Sequence changes at the interface between a nanobody and a Gls24 family protein

The target was an Asp23/Gls24 family envelope stress response protein from Nocardioidaceae, and the binder was a nanobody, a single antibody domain that reaches its target mainly through three loops (CDR1, CDR2 and CDR3). All structures and all changes in binding were computed with a predictive model; nothing was measured. Residues are numbered sequentially along each chain as shown, not by an antibody scheme.

Target sequence: MTEDQERRAADAAMLPIVASLGPAGVLGAHWLPDRAGTPVVWIRTATEAGRVAVESYAWVRPQVQVILARLGLPPDKVLALRLEVTSAEAEDRLFEE

Starting nanobody: QVQLVESGGGLVQAGGSLRLSCAASRSGFNFALMGWYRQAPGKQRELVADITYGGSTEYADSVKGRFTIARDNAKNTAYLQMNSLKPEDTAVYYCNATPPFLPHRELWGQGTQVTVSS

The predicted pose of the binder on its target:
């Protein structure tokens, strides 16, 4: 799979990830691989309490991995996934006066 | 608003070392990317080094092997260790940080001067 094909597969996975994780409080997902090509998905909750809750759910990372695999991300990349969690509340604080 | 505050700049002889720090003025959030840029008089601002939340790094060719970037995610702080400094490294060094879901809302510090004398 080429880098362009991989990026397109990863980008296509973001909406299914949000839809699948919506009941857990996830509102957004963003594909931000590191420069070595390690897969990194950031997910965003509304509140910090939601972020802590999502970080506590052991099933979330495997669910993201399943969605990425289904959309064609290579197995070695799926296994290397780093999942990071933030909240809209935390990001809004960057601009709080 | 969160501010990025650089420190550690100054005057140093060629061959010397400096350690720059960049700290966010508040905590409770994460940056997907933090980095250092520099601008010498009459030149465009250029990337020196950056580092992702997970620790992956990139360096300008001109500083590879001499500079090391690191970050402390708990403190939202990035460090640039600059060794074997050359007069060509003289510039204002700017910290930059990017949130994971607000990529067009990157933050910049005010800059710190690094001057390397021969």
């Amino acid at each position: 799979m080429t880098e362009d094909q991989e990026r397109r597969a990863a980008d296509a996975a973001m909406l299914p990830i949000v839809a699948s994780l919506g009941p857990a409080g996830v509102l957004g997902a963003h594909w931000l691989p590191d420069r070595a090509g390690t897969p990194v998905v950031w997910i965003r909750t509304a509140t910090e309490a939601g972020r802590v809750a999502v970080e506590s759910y052991a099933w979330v990372r495997p669910q993201v991995q399943v969605i990425l695999a289904r959309l064609g991300l290579p197995p070695d990349k799926v296994l290397a996934l780093r999942l990071e969690v933030t909240s809209a509340e935390a990001e809004d604080r960057l601009f709080e006066e | 608003q969160v501010q990025l505050v650089e420190s550690g700049g100054g005057l140093v002889q060629a061959g010397g070392s400096l350690r720059l720090s960049c700290a966010a003025s508040r905590s409770g959030f994460n940056f997907a990317l933090m980095g250092w840029y520099r601008q010498a008089p009459g030149k465009q601002r250029e990337l020196v080094a950056d580092i992702t939340y997970g620790g992956s790094t990139e360096y300008a060719d001109s500083v590879k092997g001499r500079f090391t970037i690191a970050r402390d995610n708990a403190k939202n702080t990035a460090y640039l260790q600059m060794n074997s400094l050359k007069p060509e490294d003289t510039a204002v060094y700017y910290c930059n940080a990017t949130p994971p879901f607000l990529p067009h809302r990157e933050l910049w510090g005010q800059g710190t001067q690094v001057t390397v004398s021969s």

In its modelled pose, the starting nanobody sat across a surface of mixed character. Phe101 of CDR3 lay deepest, against target residues Gly28, Ala29, His30, Trp42, Ile43, Arg44, Thr86 and Glu91. Beside it, the backbone of Pro100 hydrogen-bonded to target His30. In CDR2, Asp50 and Glu58 both formed salt bridges with target Arg35, while Tyr53 packed against Trp42 and Glu84. In CDR1, Phe29 and Phe31 met target Leu94, and Arg26 paired with Glu96. The nanobody's first two residues ran along the target's C-terminal end. Each round below changed one or two residues of the template, meaning the best design so far.

The first round combined Phe101Glu with Leu107Trp, both in CDR3. Phe101 filled the central contact described above, whereas Leu107 only grazed target Leu94 and Phe95. For the Phe101Glu, Leu107Trp variant, affinity for the target was predicted to fall far below that of the template, which was kept. The model gave no trustworthy placement for either new side chain. A likely factor was the exchange of a greasy aromatic ring for a negative charge near target Glu91, though the pair was not separated.

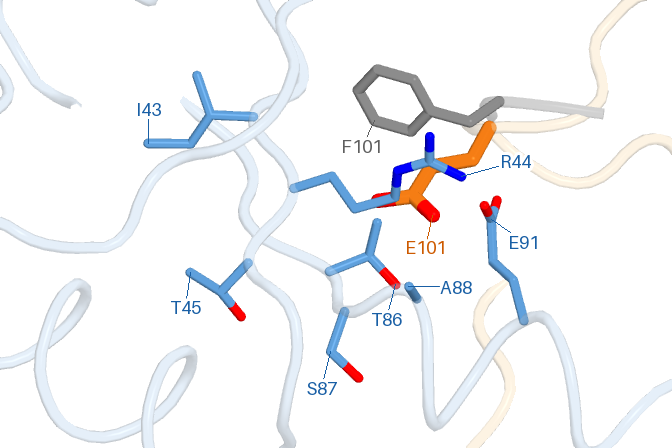
Close-up of Phe101Glu laid onto the earlier design's pose, with the old side chain in gray, the new one in orange and target residues, including Arg44, Thr86 and Glu91, in blue. Throughout, dashed lines are the polar contacts of just the one model drawn; the text goes by what most predictions agree on, which may be fewer bonds.

The second round paired Leu33Glu in CDR1 with Leu107Tyr in CDR3. Leu33 made only slight contact with target Arg35, and Leu107 was again at the edge of Leu94 and Phe95. The double variant's predicted grip on the target was much looser than before, and the template stood. Its pose was too uncertain to read contacts from. Glu33 could in principle have attracted Arg35, but any such gain evidently did not carry the pair, and the contacts do not show why.

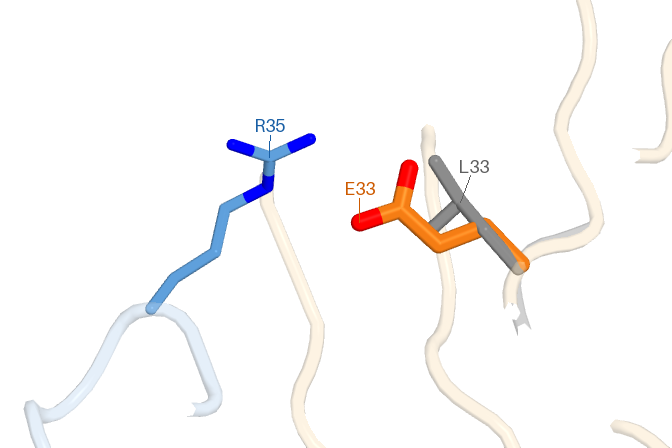
Close-up of Leu33Glu laid onto the earlier design's pose, with target Arg35.

The third round joined Asp50Gln in CDR2 to Phe101Tyr in CDR3. Asp50 held target Arg35 through a salt bridge, and Phe101 occupied the central site. The Asp50Gln, Phe101Tyr variant, modelled in complex with the target, was seemingly a far weaker binder, so the template was unchanged. No reliable contacts could be assigned to the new residues. Gln50 is uncharged and could not have kept the salt bridge, which probably contributed; the share due to Tyr101 remained unknown.

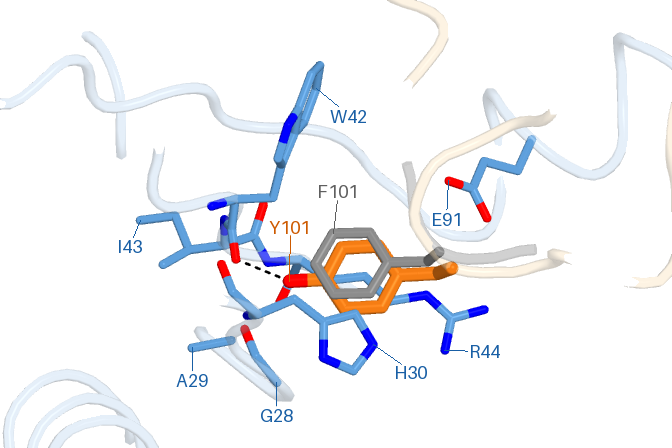
Close-up of Phe101Tyr, with target residues including His30, Trp42, Arg44 and Glu91.

In the fourth round, Phe101Thr was made alone, replacing the same central aromatic residue. For the binder carrying Phe101Thr, the association with the target was predicted to be disfavored relative to the template, and the mutation was not kept. Thr101 still packed on His30, Arg44 and Glu91 and hydrogen-bonded to Glu91, but contacts with Gly28, Ala29, Trp42, Ile43 and Thr86 were gone. The smaller side chain probably left much of the site unfilled, and the added hydrogen bond did not compensate.

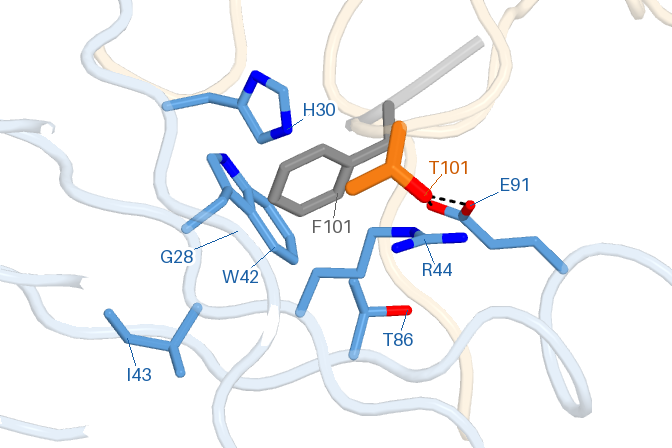
Close-up of Phe101Thr, with target residues including His30, Trp42, Arg44 and Glu91.

The fifth round combined Gly28Tyr in CDR1 with Phe101Asn in CDR3. Gly28 lightly touched target Glu48, Ala90 and Arg93; Phe101 had its usual broad contact. For this variant, affinity for the target was predicted to fall far below the template's, and neither mutation was carried forward. The modelled position of both residues was unreliable. Asparagine is smaller and more polar than phenylalanine, a plausible part of the loss, but the effect of Tyr28 could not be separated.

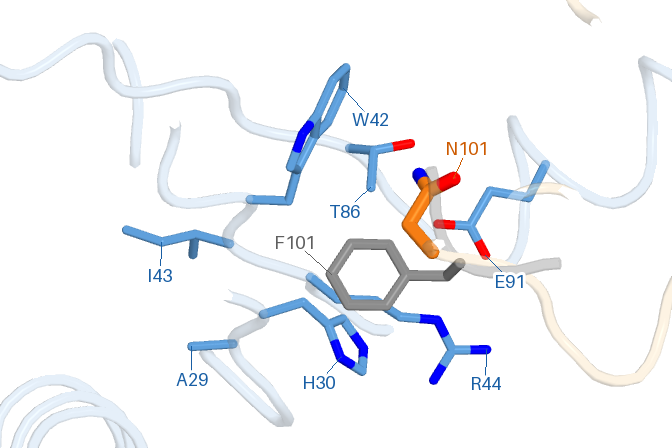
Close-up of Phe101Asn, with target residues including Trp42, Ile43, Arg44 and Glu91.

The sixth round placed Gly28Ser and Phe29Leu side by side in CDR1. Gly28 made its light contacts, and Phe29 packed on target Ala90 and Leu94. The predicted grip of the Gly28Ser, Phe29Leu variant was looser than before, and the template remained. Ser28 had no lasting contact, while Leu29 packed on Glu91 and Leu94. Tyr53 and Ser56 even gained hydrogen bonds, to Glu84 and to the backbone of Ala36, so the contacts did not explain the loss.

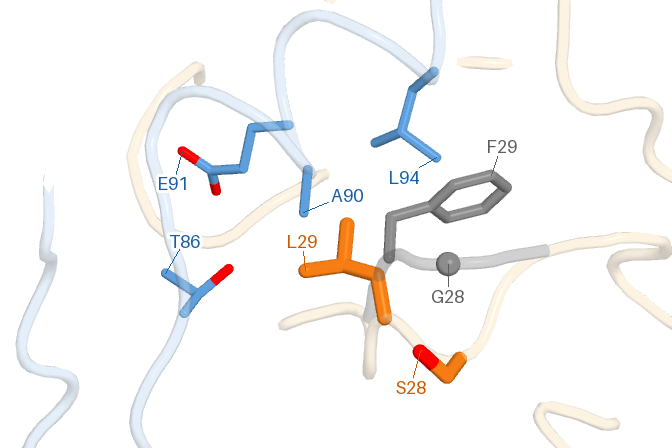
Close-up of Gly28Ser and Phe29Leu, with target Thr86, Ala90, Glu91 and Leu94.

The seventh round changed Leu33Asn in CDR1 and Tyr53Ile in CDR2. Leu33 barely met Arg35, whereas Tyr53 packed on target Trp42 and Glu84. The Leu33Asn, Tyr53Ile variant, modelled in complex with the target, was seemingly a much weaker binder and was set aside. Its contacts could not be assigned with confidence. Losing the aromatic ring that faced Trp42 may have mattered, but the two mutations were never tested apart.

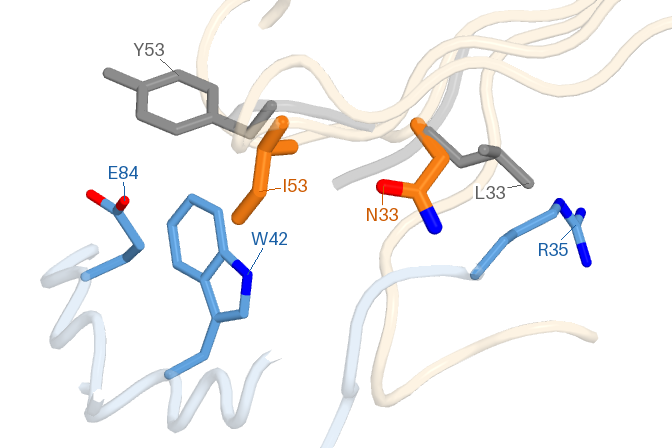
Close-up of Leu33Asn and Tyr53Ile laid onto the earlier design's pose, with target Arg35, Trp42 and Glu84.

The eighth round introduced Ala32Asn in CDR1 and Thr52Tyr in CDR2. Ala32 lay near target Leu32 and Trp42 with little contact, and Thr52 packed on Asp34. For the binder carrying Ala32Asn and Thr52Tyr, the association with the target was predicted to be favored over the template, and both mutations were carried forward. Asn32 now packed on Trp42 and hydrogen-bonded to it, while Tyr52 reached both Asp34 and Arg35. The larger side chains probably helped by covering more of the target, though their separate shares were unknown.

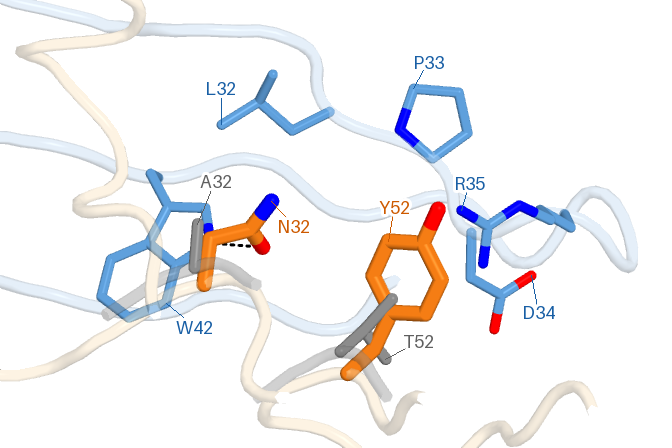
Close-up of Ala32Asn and Thr52Tyr, with target Leu32, Pro33, Asp34, Arg35 and Trp42.

The ninth round, on this new template, made Tyr52Asn and Gly54Asp in CDR2. Tyr52 packed on Asp34 and Arg35; Gly54 just touched Arg82. For the Tyr52Asn, Gly54Asp variant, affinity for the target was predicted to fall steeply, and the template was retained. Asn52 kept only marginal contact with Pro33 and Arg35. Asp54 gained a backbone hydrogen bond to Arg82 but sat near target Asp34, where repulsion between like charges may have contributed.

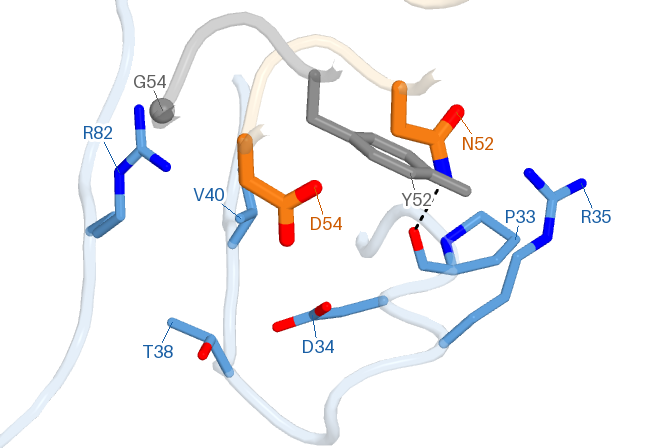
Close-up of Tyr52Asn and Gly54Asp, with target residues including Asp34, Arg35, Val40 and Arg82.

The tenth round joined Glu58Asn in CDR2 to Leu102Ser in CDR3. Glu58 packed on target Arg35 and formed a salt bridge with it; Leu102 packed on Glu91 and Phe95. The variant's predicted grip on the target was tighter than before, and both mutations entered the template. Asn58 still packed on Arg35 without the salt bridge, Ser102 stayed at the edge of Glu91, and Pro103 gained contact with His30. The remaining charge of Asp50 may have made that of Glu58 dispensable, but the pair was not resolved.

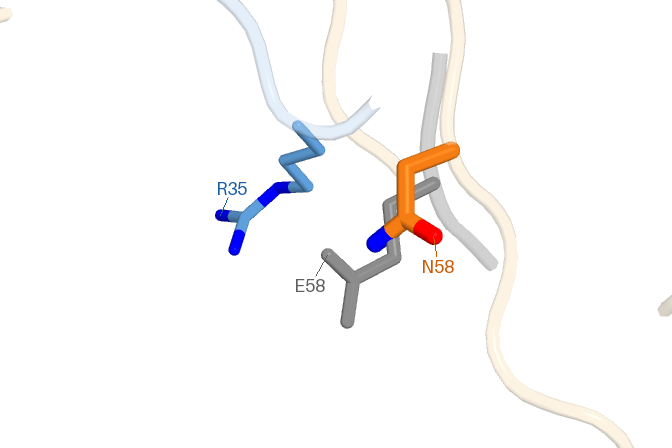
Close-up of Glu58Asn, with target Arg35.

The eleventh round combined Gly28Arg in CDR1 with Gly54Leu in CDR2. Both glycines made only faint contact, with Ala90 and Arg93 and with Arg82 and Glu84 respectively. The Gly28Arg, Gly54Leu variant, modelled in complex with the target, was seemingly a far weaker binder, and the template stood. Arg28 found no stable partner, although Leu54 packed on Arg82. Asn32 lost its contacts with Trp42, and Arg26 its hydrogen bond to the backbone of Arg93. These losses elsewhere may explain part of the result.

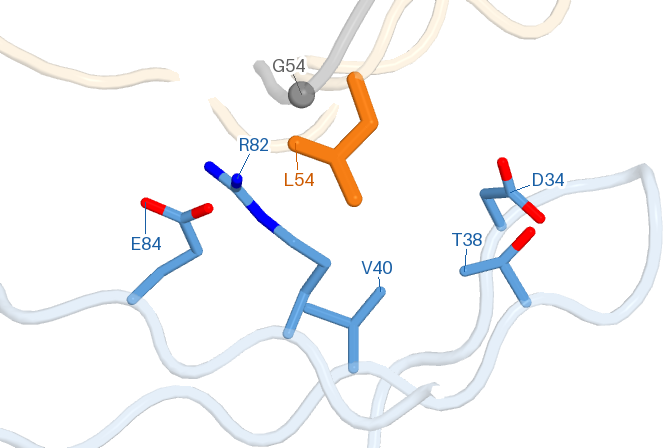
Close-up of Gly54Leu, with target residues including Asp34, Arg82 and Glu84.

The twelfth round made the single mutation Arg105Val in CDR3. Arg105 packed on target Phe95. For the binder carrying Arg105Val, the association with the target was predicted to be strongly disfavored relative to the template, so arginine was kept. Val105 still packed on Phe95, and Gly54 gained a backbone hydrogen bond to Arg82. The listed contacts therefore did not account for the drop; loss of a positive charge near the acidic end of the target is one possibility.

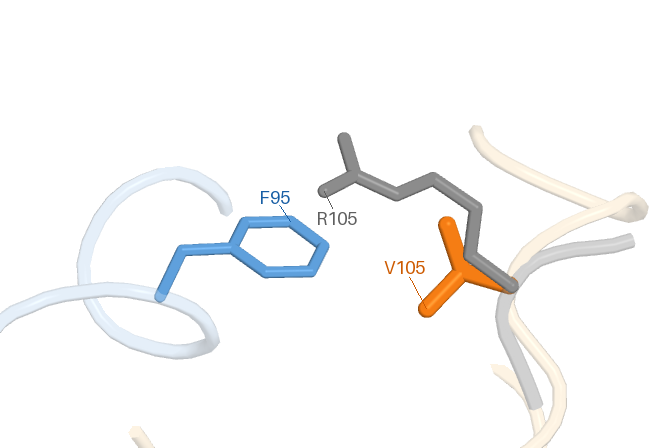
Close-up of Arg105Val, with target Phe95.

The thirteenth round made Phe29Val alone in CDR1. Phe29 packed on target Ala90 and Leu94. For the Phe29Val variant, affinity for the target was predicted to rise above the template's, and the mutation was carried forward. Val29 packed on Arg93 and Leu94, and neighboring Asn30 gained packing and a hydrogen bond with Thr86, although the backbone hydrogen bond from Phe101 to Glu91 disappeared. The smaller side chain may have let the loop settle more favorably.

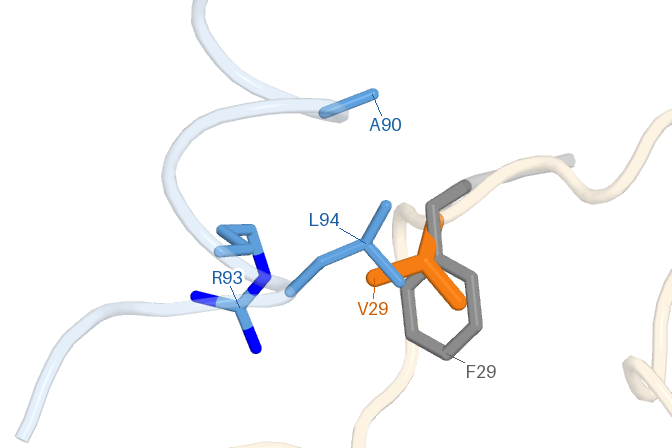
Close-up of Phe29Val, with target Ala90, Arg93 and Leu94.

The fourteenth round combined Phe31Met in CDR1 with Phe101Gly in CDR3. Phe31 packed on Leu94, and Phe101 still filled the central site. The double variant's predicted grip was much looser than before, and the template was unchanged. Met31 kept its contact with Leu94, but Gly101 retained only a backbone hydrogen bond to Glu91, and Asn30 lost its hydrogen bond to Thr86. Removing the whole aromatic side chain was the likeliest cause, though Met31 could not be excluded.

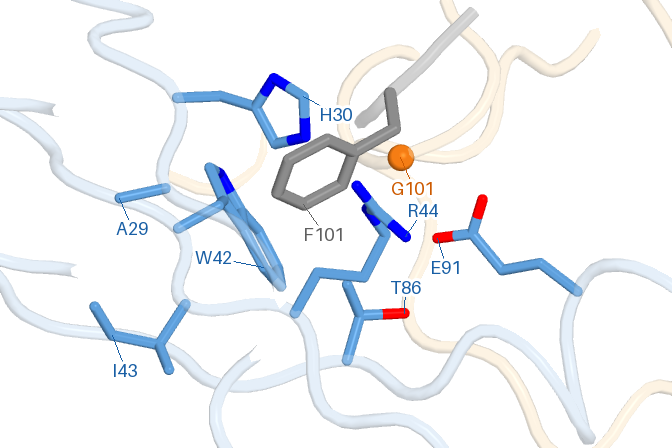
Close-up of Phe101Gly, with target residues including His30, Trp42, Arg44 and Glu91.

The fifteenth round paired Asn32Pro in CDR1 with Ser102Arg in CDR3. Asn32 packed on Leu32 and Trp42 and hydrogen-bonded to Trp42; Ser102 hydrogen-bonded to Glu91. The Asn32Pro, Ser102Arg variant, modelled in complex with the target, was seemingly a far weaker binder and was not adopted. Pro32 kept the packing but lost the hydrogen bond. Arg102 formed a salt bridge with Asp92 yet lay close to target Arg44, a like charge that may have offset the gain.

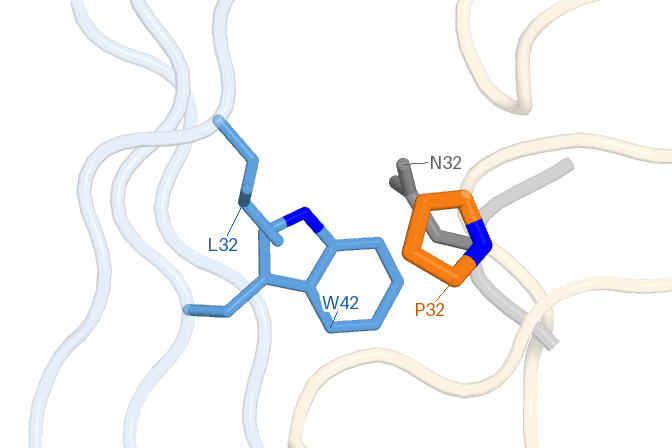
Close-up of Asn32Pro, with target Leu32 and Trp42.

The sixteenth round tested Pro100Leu alone in CDR3. Pro100 packed on Trp42 and Thr86, and its backbone hydrogen-bonded to His30. For the binder carrying Pro100Leu, the association with the target was predicted to be strongly disfavored relative to the template, and proline stayed. Leu100 packed on Leu32 and Trp42, but the contact with Thr86 and the backbone hydrogen bond were lost, as was Asn32's hydrogen bond to Trp42. The more flexible leucine probably held this part of the loop less well.

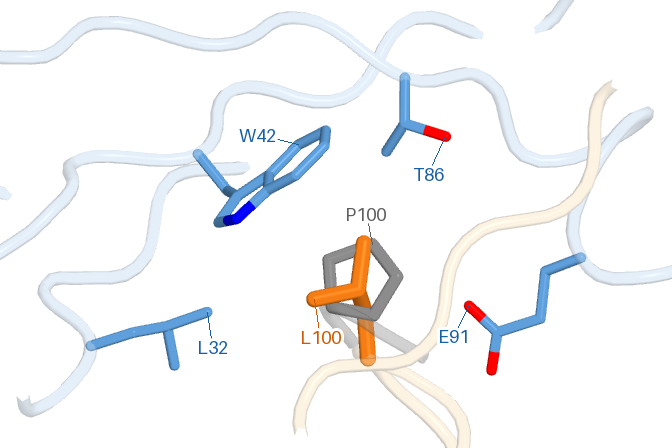
Close-up of Pro100Leu, with target Leu32, Trp42, Thr86 and Glu91.

The seventeenth round made Pro99Tyr and Arg105Ile in CDR3. Pro99 packed on Leu94, and Arg105 on Phe95. For this variant, affinity for the target was predicted to fall far below the template's, and neither mutation was kept. Tyr99 gained hydrogen bonds to Thr86 and the backbone of Ser87, and Ile105 still packed on Phe95. New contacts thus did not rescue the pair; loss of the positive charge at position 105 may again have counted.

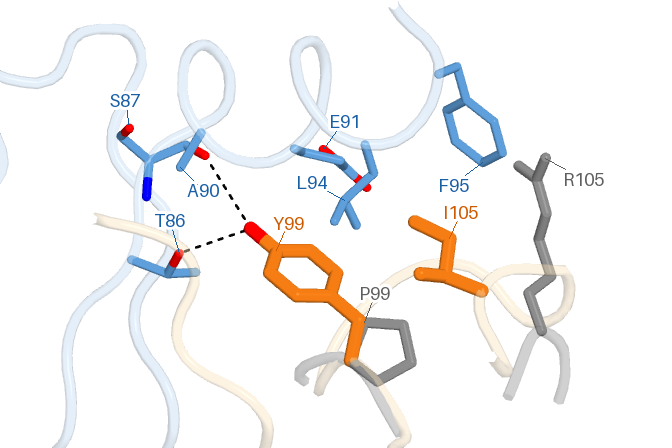
Close-up of Pro99Tyr and Arg105Ile, with target residues including Thr86, Ser87, Leu94 and Phe95.

The eighteenth round combined Pro100His with Arg105Tyr, again in CDR3. Pro100 made its backbone hydrogen bond to His30 and packed on Trp42 and Thr86, while Arg105 lay on Phe95. The variant's predicted grip on the target was far looser than before, and the template was retained. The model could not place the new side chains reliably. Both the rigid proline and the positive charge had been removed, so the loss could not be assigned to either.

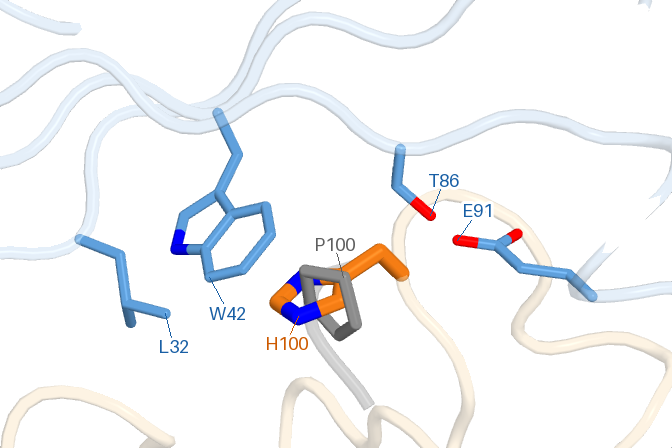
Close-up of Pro100His, with target Leu32, Trp42, Thr86 and Glu91.

The best design was therefore the template left by the thirteenth round, carrying Phe29Val, Ala32Asn, Thr52Tyr, Glu58Asn and Leu102Ser. It was predicted to bind far more strongly than the starting nanobody.

Final nanobody: QVQLVESGGGLVQAGGSLRLSCAASRSGVNFNLMGWYRQAPGKQRELVADIYYGGSTNYADSVKGRFTIARDNAKNTAYLQMNSLKPEDTAVYYCNATPPFSPHRELWGQGTQVTVSS

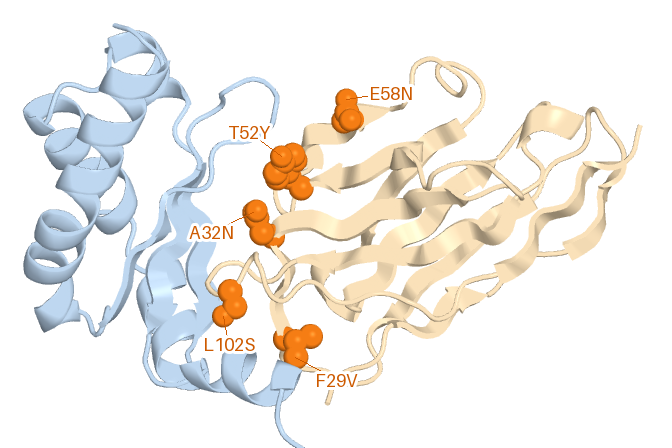
The whole final complex, with the target in pale blue, the nanobody in pale orange and the side chains that differ from the start as orange spheres.

Taken together, the predictions favor a binder that keeps a large, greasy aromatic residue at position 101, against the target's His30, Trp42, Ile43 and Arg44. Threonine alone weakened the predicted binding, and every other replacement there lost as part of a pair. Proline at 100 and arginine at 105 also appear important, since Pro100Leu and Arg105Val were each strongly unfavorable alone. At position 29, a small hydrophobic valine was favored over phenylalanine; leucine was tried only beside Gly28Ser, so its own effect is open.

Around the target's Leu32, Asp34, Arg35 and Trp42, the predictions favor Asn32 and Tyr52 as a pair, combining polar contact with broad coverage. Asn58 and Ser102 were likewise favored together, with Asp50 still supplying a negative charge to Arg35. What to avoid is clearest at the center: small or charged replacements for Phe101. Extra negative charge near the target's Asp34, or positive charge near its Arg44, also looks risky, though both were seen only in pairs. Changes at positions 28, 33, 54 and 107 never helped, but always came with a second mutation, so their individual effects remain unsettled. Finally, new hydrogen bonds or salt bridges did not guarantee a better prediction when established contacts were disturbed.